User: The target is a bacterial tRNA-binding domain-containing protein.

Target sequence: MATIEDLHKLDIRVGRIVEVEEYPEARKPSYTMKIDFGSEVGVKQSIGQFTHYTKDELTGRLVAGVVNFPPFQMGPAVSEVLTLGFPDEEGKAILVVPEKDVPLGGKLF

Starting nanobody, numbered sequentially: QVQLVETGGGLVQPGGSLRLSCTASGFTSSDYREYWVRQAPGKGLEWLSGISDEGDRISYARSVKGRFTISRDNAKNTLYLQMNSLQPDDTAVYFCVKNVEIGYAGYGKLYWGQGTQVTVSS

A model of the two together, with the target as the first chain:
């Protein structure tokens, strides 16, 4: 059974996507995304299967990301952040976002 | 137990060719992407080529594009690297790598073979 201490082990922050590039080295079509998490965390790279969004839909968008996992090598690129989403009926990731604007780098509680 | 075993390395003269093989065993998941990676003496890892589990999405590093060809035989659970026009700076230990991707967000686990030495010298 999980406790509140288990939730606090995850460092989940809000960031803004500032750059999106196609990443062909993943098993399925993916993007690399540069995400600005504010001054404390900085800009981090996240790799994920978000190609059902266009680049324009993603750029500038607020997202939630886990910033305290070890970096994961995914072919020649490194994913530093797990960008959070929920599966739709087809299993595609739908981004977790704050309902309203919030400051970058705010931690999920 | 998961195992990746590379074969086909050896000594070759400049301009020559070698074909590397990597046989996988003990894997039960189908969510893999496979790679060839090399490490030259005193250098870091260089990711040379990748291939999807269906074989339809292939990539090459600029340093080997046009000279090396990745392929796979799923019936034999074997990954191949055909290396042509070899030069002395291709001398390295060559590894096969299997990346098990978990979910949509790029998180997963890498499995490495033991490596096979390729030496290119006259």
């Amino acid at each position: 059974m999980a406790t509140i201490e288990d939730l606090h082990k995850l460092d989940i922050r809000v960031g803004r996507i500032v750059e999106v590039e196609e990443y062909p080295e993943a098993r399925k079509p993916s993007y690399t995304m540069k995400i600005d998490f504010g001054s404390e965390v900085g800009v981090k790279q996240s790799i994920g299967q978000f190609t059902h969004y266009t680049k324009d839909e993603l750029t500038g968008r607020l997202v939630a990301g886990v910033v305290n996992f070890p970096p994961f090598q995914m072919g020649p690129a490194v994913s530093e952040v797990l960008t959070l989403g929920f599966p739709d009926e087809e299993g595609k990731a739908i981004l977790v976002v704050p309902e309203k604007d919030v400051p970058l780098g705010g931690k999920l509680f | 137990q998961v195992q990746l075993v590379e074969t086909g390395g050896g000594l070759v003269q400049p301009g020559g060719s070698l074909r590397l093989s990597c046989t996988a065993s003990g894997f039960t998941s189908s969510d893999y992407r496979e790679y060839w990676v090399r490490q030259a003496p005193g250098k870091g890892l260089e990711w040379l080529s990748g291939i999807s589990d269906e074989g339809d999405r292939i990539s090459y590093a600029r340093s080997v594009k046009g000279r090396f060809t990745i392929s796979r035989d799923n019936a034999k659970n074997t990954l191949y690297l055909q290396m042509n026009s070899l030069q002395p700076d291709d001398t390295a230990v060559y590894f096969c790598v299997k990346n098990v991707e978990i979910g949509y967000a790029g998180y997963g686990k890498l499995y490495w073979g033991q490596g096979t030495q390729v030496t290119v010298s006259s």

Model: All the structures and binding effects discussed here are computed predictions, not measurements.

User: What does Y107R in the binder's CDR3 do?

Model: Y107R ranks better than the starting design. The tyrosine rests against target F72; arginine keeps that contact and adds a hydrogen bond to the backbone of target P70, although binder Y104 stops packing against target G85. A long side chain with a hydrogen-bonding tip seems to suit this spot. This mutant becomes the baseline, the design that further replacements are made on and compared with.

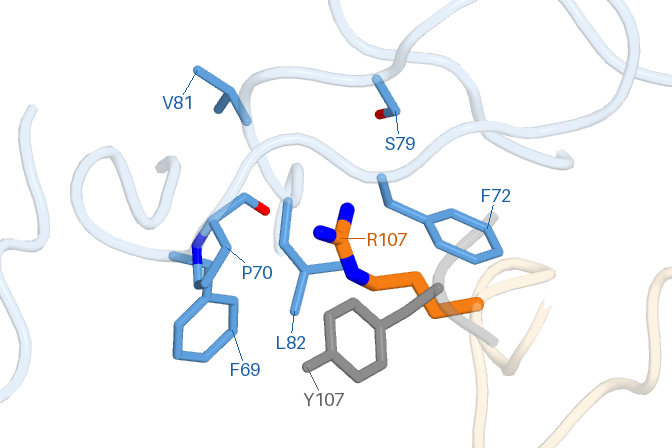
Y107R, with the old side chain in gray, the new one in orange, and target residues including P70 and F72 in blue. These views use one predicted model apiece and draw its polar contacts as dashes; the discussion ignores those that don't recur across predictions.

User: How about L110N, also in CDR3?

Model: L110N ranks far worse, so the baseline keeps its leucine. L110 lies against target Q73, while the mutant has no reliable placement on the target. Losing that packing may matter in this sequence, but what the asparagine does is unresolved.

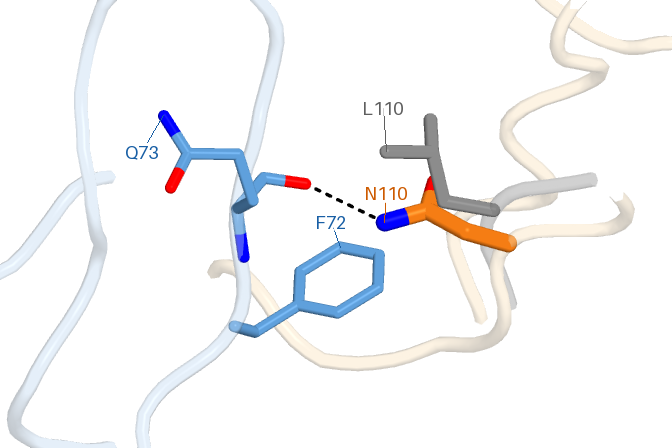
L110N beside target F72 and Q73.

User: And A105T in the same loop?

Model: With A105T, the nanobody is predicted to bind much more weakly, and the baseline stands. Alanine only grazes target I47 and L82, whereas threonine sits against L82. Closer contact does not explain the drop, though a branched, polar side chain may fit this part of the loop poorly.

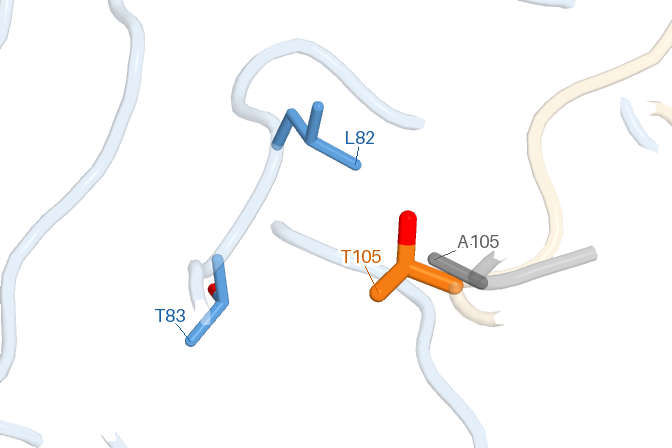
A105T near target L82 and T83.

User: What happens with R33N in CDR1 together with G108M in CDR3?

Model: The pair ranks far worse and is dropped. Binder R33 forms a salt bridge with target E25, hydrogen-bonds to its backbone and lies along E25, A26 and R27. Binder G108 just brushes target F72. Asparagine lacks arginine's charge and reach, and methionine adds bulk, but the mutant's position is uncertain and either change could be responsible.

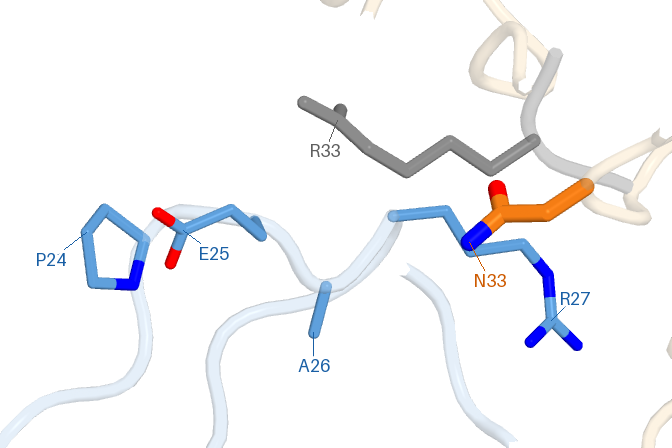
R33N alongside target P24, E25, A26 and R27.

User: What about S52D in CDR2 with R107Q?

Model: Predicted binding is much weaker, leaving the baseline unchanged. Binder S52 touches target R27 and hydrogen-bonds to its backbone, while binder R107 engages target P70 and F72. No dependable complex emerges for the mutant. Aspartate might seem a good partner for R27, but it adds negative charge beside binder D53, and its effect cannot be separated from the loss of R107.

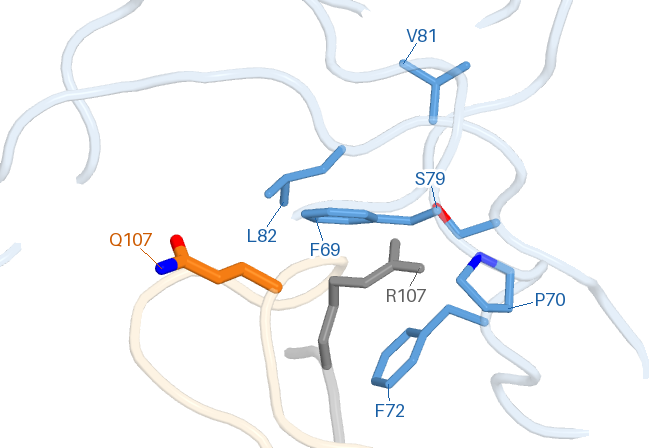
R107Q among target F69, P70, F72 and S79.

User: And S52N with A105G?

Model: This mutant ranks better, and both replacements join Y107R in the baseline. Binder N52 preserves serine's packing and backbone hydrogen bond with target R27. Binder G105 lightly touches target I47, G48, Q49 and M74, where alanine skimmed I47 and L82. Glycine may let the loop settle differently, which would fit the poor result with threonine, but neither replacement is tested alone.

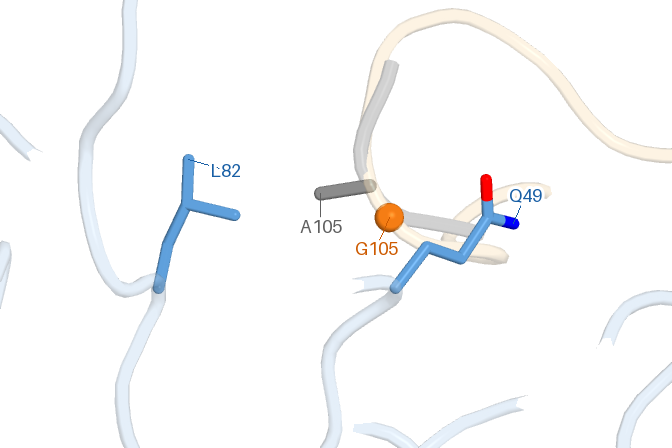
A105G near target Q49 and L82.

User: How do E101Y and G108L fare together in CDR3?

Model: They rank far worse, and neither is kept. Binder E101 lies against target R27 and forms a salt bridge with it, and binder G108 sits at the edge of target F72. The mutant cannot be placed with confidence. Removing the acid and crowding the glycine's position are both plausible causes.

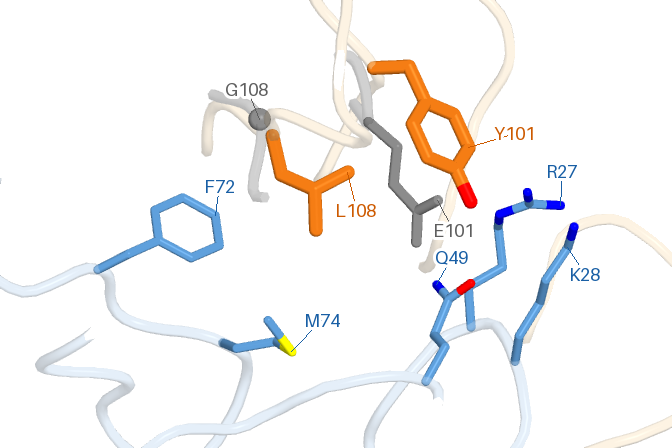
E101Y and G108L laid onto the earlier design's pose, with target R27, Q49, F72 and M74.

User: What does R57N do in CDR2?

Model: R57N is predicted to bind far more weakly, so arginine stays. Binder R57 hydrogen-bonds to the backbone of target P24, A26 and R27 and rests on K28 and P29. Asparagine retains only a glancing contact with P24. It is probably too short to reach the backbone oxygens that arginine's broad tip can bridge.

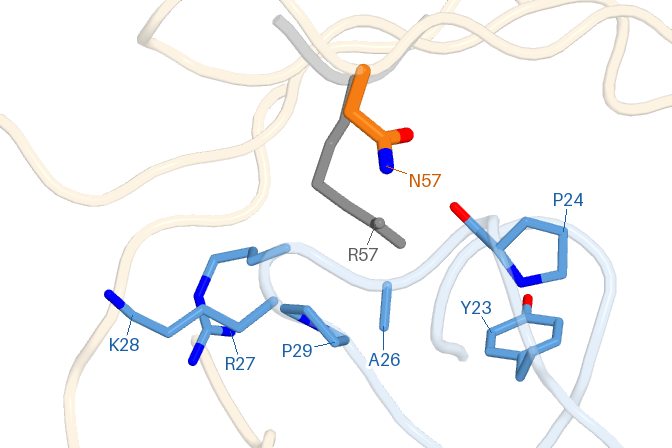
R57N facing target P24, A26, R27, K28 and P29.

User: What about D31N in CDR1 plus D53E in CDR2?

Model: The combination ranks far worse and is set aside. Both binder aspartates contact target R27 and form salt bridges with it. D31N removes a charge, while D53E moves one farther from the backbone. Either could upset the arrangement around R27, though there is no trustworthy model of the new contacts.

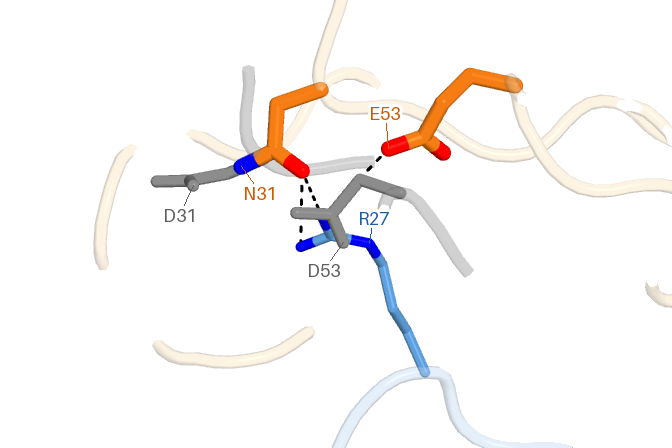
D31N and D53E around target R27.

User: And G50R in CDR2?

Model: G50R ranks far worse, and the baseline holds. Binder G50 makes only faint contact with target E25. Arginine could in principle pair with that acid, yet the prediction finds no convincing binding arrangement. There may simply be too little room for a long side chain.

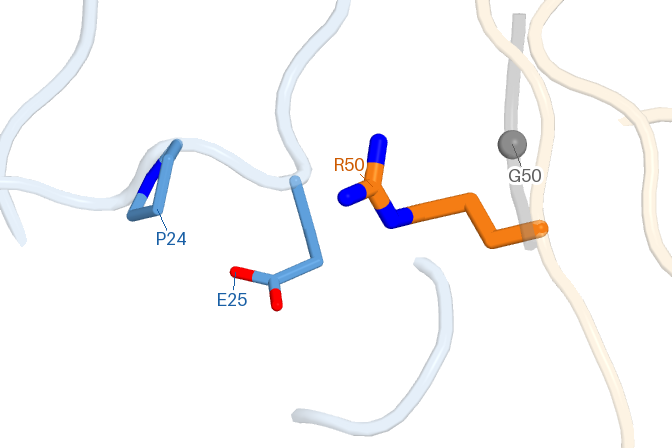
G50R near target P24 and E25.

User: What if G50K is combined with R107Y?

Model: That mutant is also predicted to bind much more weakly and is discarded. In the current baseline, R107 lies against target F72 and L82 and hydrogen-bonds to the backbone of S79. Tyrosine undoes an earlier gain, and lysine puts another long side chain near target E25. Both may contribute, but the mutant's contacts remain uncertain.

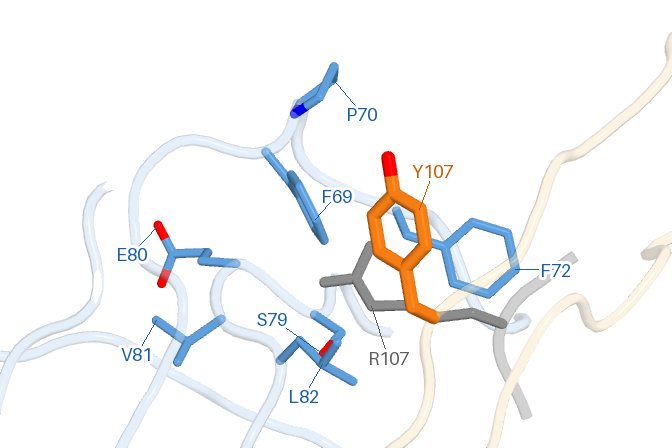
R107Y among target F72, S79 and L82.

User: How about E101D with R107G?

Model: Together they rank far worse, so the baseline is retained. Binder D101 keeps the salt bridge to target R27 but loses glutamate's packing against it. Binder G107 merely skims target F72 and M74, giving up arginine's packing on F72 and L82 and its bond to the S79 backbone. Both side chains shrink, and preserving the salt bridge appears insufficient to compensate.

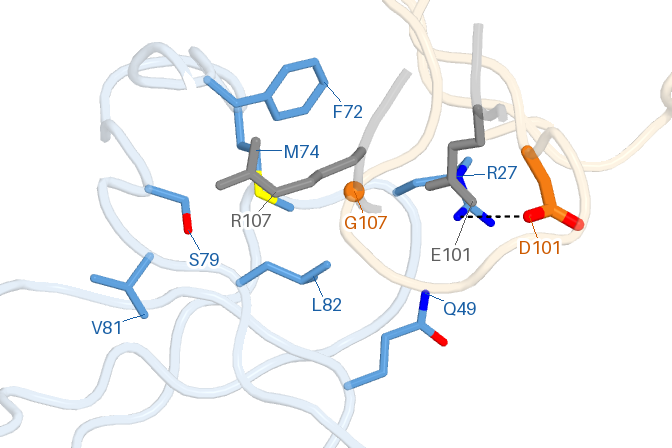
R107G and E101D with target R27, F72, M74, S79 and L82.

User: What does G106Y do in CDR3?

Model: G106Y ranks worse and is not carried forward. The glycine lightly contacts target Q49, F72 and M74. Tyrosine instead leans on target L82, and binder R107 loses its hydrogen bond to the backbone of target S79. The ring may gain its contact at its neighbour's expense.

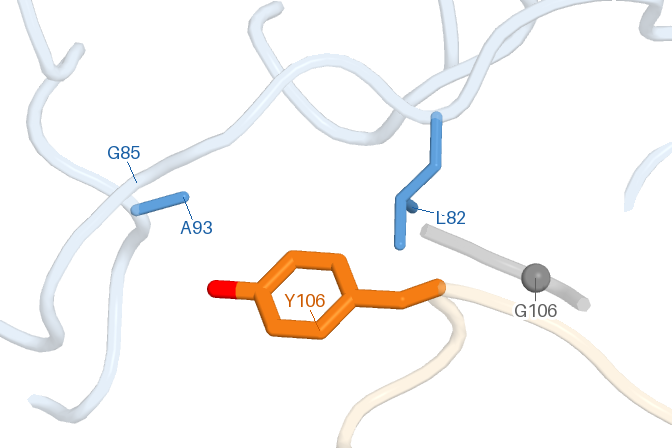
G106Y, with the old binder laid onto the new pose, near target L82, G85 and A93.

User: And Y32R in CDR1 with D53E?

Model: The prediction is for much weaker binding, so both are dropped. Binder Y32 scarcely reaches target R27, whereas binder D53 forms a salt bridge with it. A new arginine could repel R27, but the mutant's binding geometry is unresolved. D53E appears here and in an earlier unfavorable pair, which makes it suspect without isolating its effect.

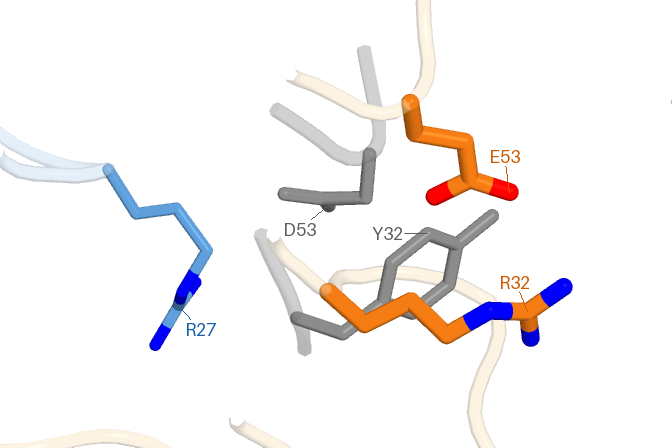
D53E and Y32R beside target R27.

User: What happens with G105Y and G108P?

Model: This pair ranks far worse, and both glycines stay. Binder G105 lies near target I47, G48, Q49 and M74, and binder G108 near target F72, each making slight contact. Tyrosine adds a large ring and proline restricts the backbone, so either might distort CDR3. No reliable structure is available to distinguish them.

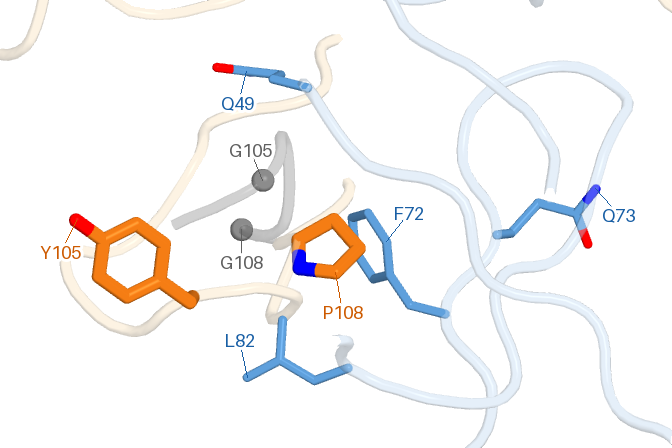
G105Y and G108P laid onto the earlier design's pose, with target Q49, F72, Q73 and L82.

User: What about G108V alone?

Model: G108V ranks far worse, leaving the baseline as it is. Glycine's light touch on target F72 gives way to a complex too uncertain to interpret. Here the loss belongs to position 108 alone. Together with the mutants carrying methionine, leucine or proline there, it suggests that the loop needs glycine's small size or backbone freedom.

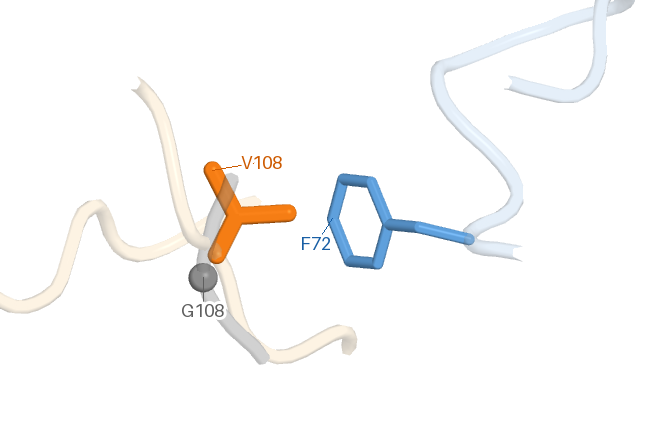
G108V laid onto the earlier design's pose, beside target F72.

User: How does N99L with L110N fare in CDR3?

Model: This mutant is predicted to bind more tightly and becomes the baseline. Binder N99 rests on target F72, and leucine covers both F72 and M74, a sensible hydrophobic match. At binder position 110, packing against target Q73 gives way to a hydrogen bond with its backbone.

Other contacts shift too. Binder Y104 gains a backbone-to-backbone hydrogen bond with target Q49 and packing against F50. Binder E101 trades its salt bridge with target R27 for a bond to that residue's backbone, and binder N52 stops packing against R27.

L110N alone ranks far worse in an earlier baseline, so its effect appears to depend on context. N99L may accommodate or outweigh it, but S52N and A105G are now present too, and the credit cannot be assigned.

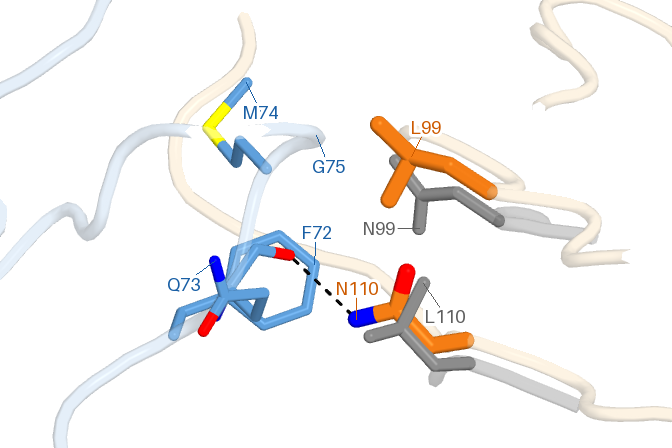
N99L and L110N against target F72, Q73, M74 and G75.

User: Which design is best overall?

Model: The one carrying S52N, N99L, A105G, Y107R and L110N. It ranks far better than the start, and its interface is predicted with moderate confidence.

Its sequence is: QVQLVETGGGLVQPGGSLRLSCTASGFTSSDYREYWVRQAPGKGLEWLSGINDEGDRISYARSVKGRFTISRDNAKNTLYLQMNSLQPDDTAVYFCVKLVEIGYGGRGKNYWGQGTQVTVSS

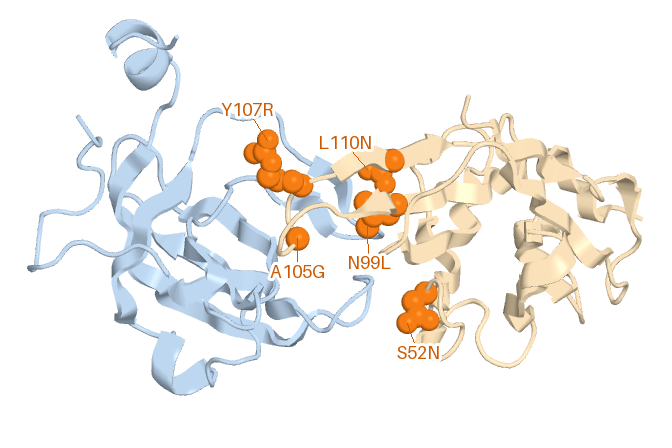
The whole final complex, with the target in pale blue, the binder in pale orange and side chains that differ from the start as orange spheres.

User: What does this target want from a binder?

Model: Around the target loop from P24 to P29, the predictions favor complementary charges and hydrogen bonds. Binder D31 pairs with target R27, and binder R33 with target E25, which also takes hydrogen bonds from binder Y35 and S59. The long R57 of the binder reaches that loop's backbone. Binder D53 and E101 seem worth keeping, although they are changed only in pairs.

Along target F72 to P76, the favored design offers hydrophobic and aromatic surfaces through L99, Y35 and framework W47, with its N110 bonding to the backbone of target Q73. Binder Y104 rests on target F50 and A93 and bonds to the backbone of Q49, T83 and G85. Arginine is favored over tyrosine at binder position 107, though its modelled partners vary and it ends up against target F69.

The predictions argue against shortening binder R57, disturbing the acids around target R27, or adding bulk at binder positions 50, 105, 106 and 108. Those positions make little contact, yet the favored design has glycine at each, probably because they need to stay small or flexible.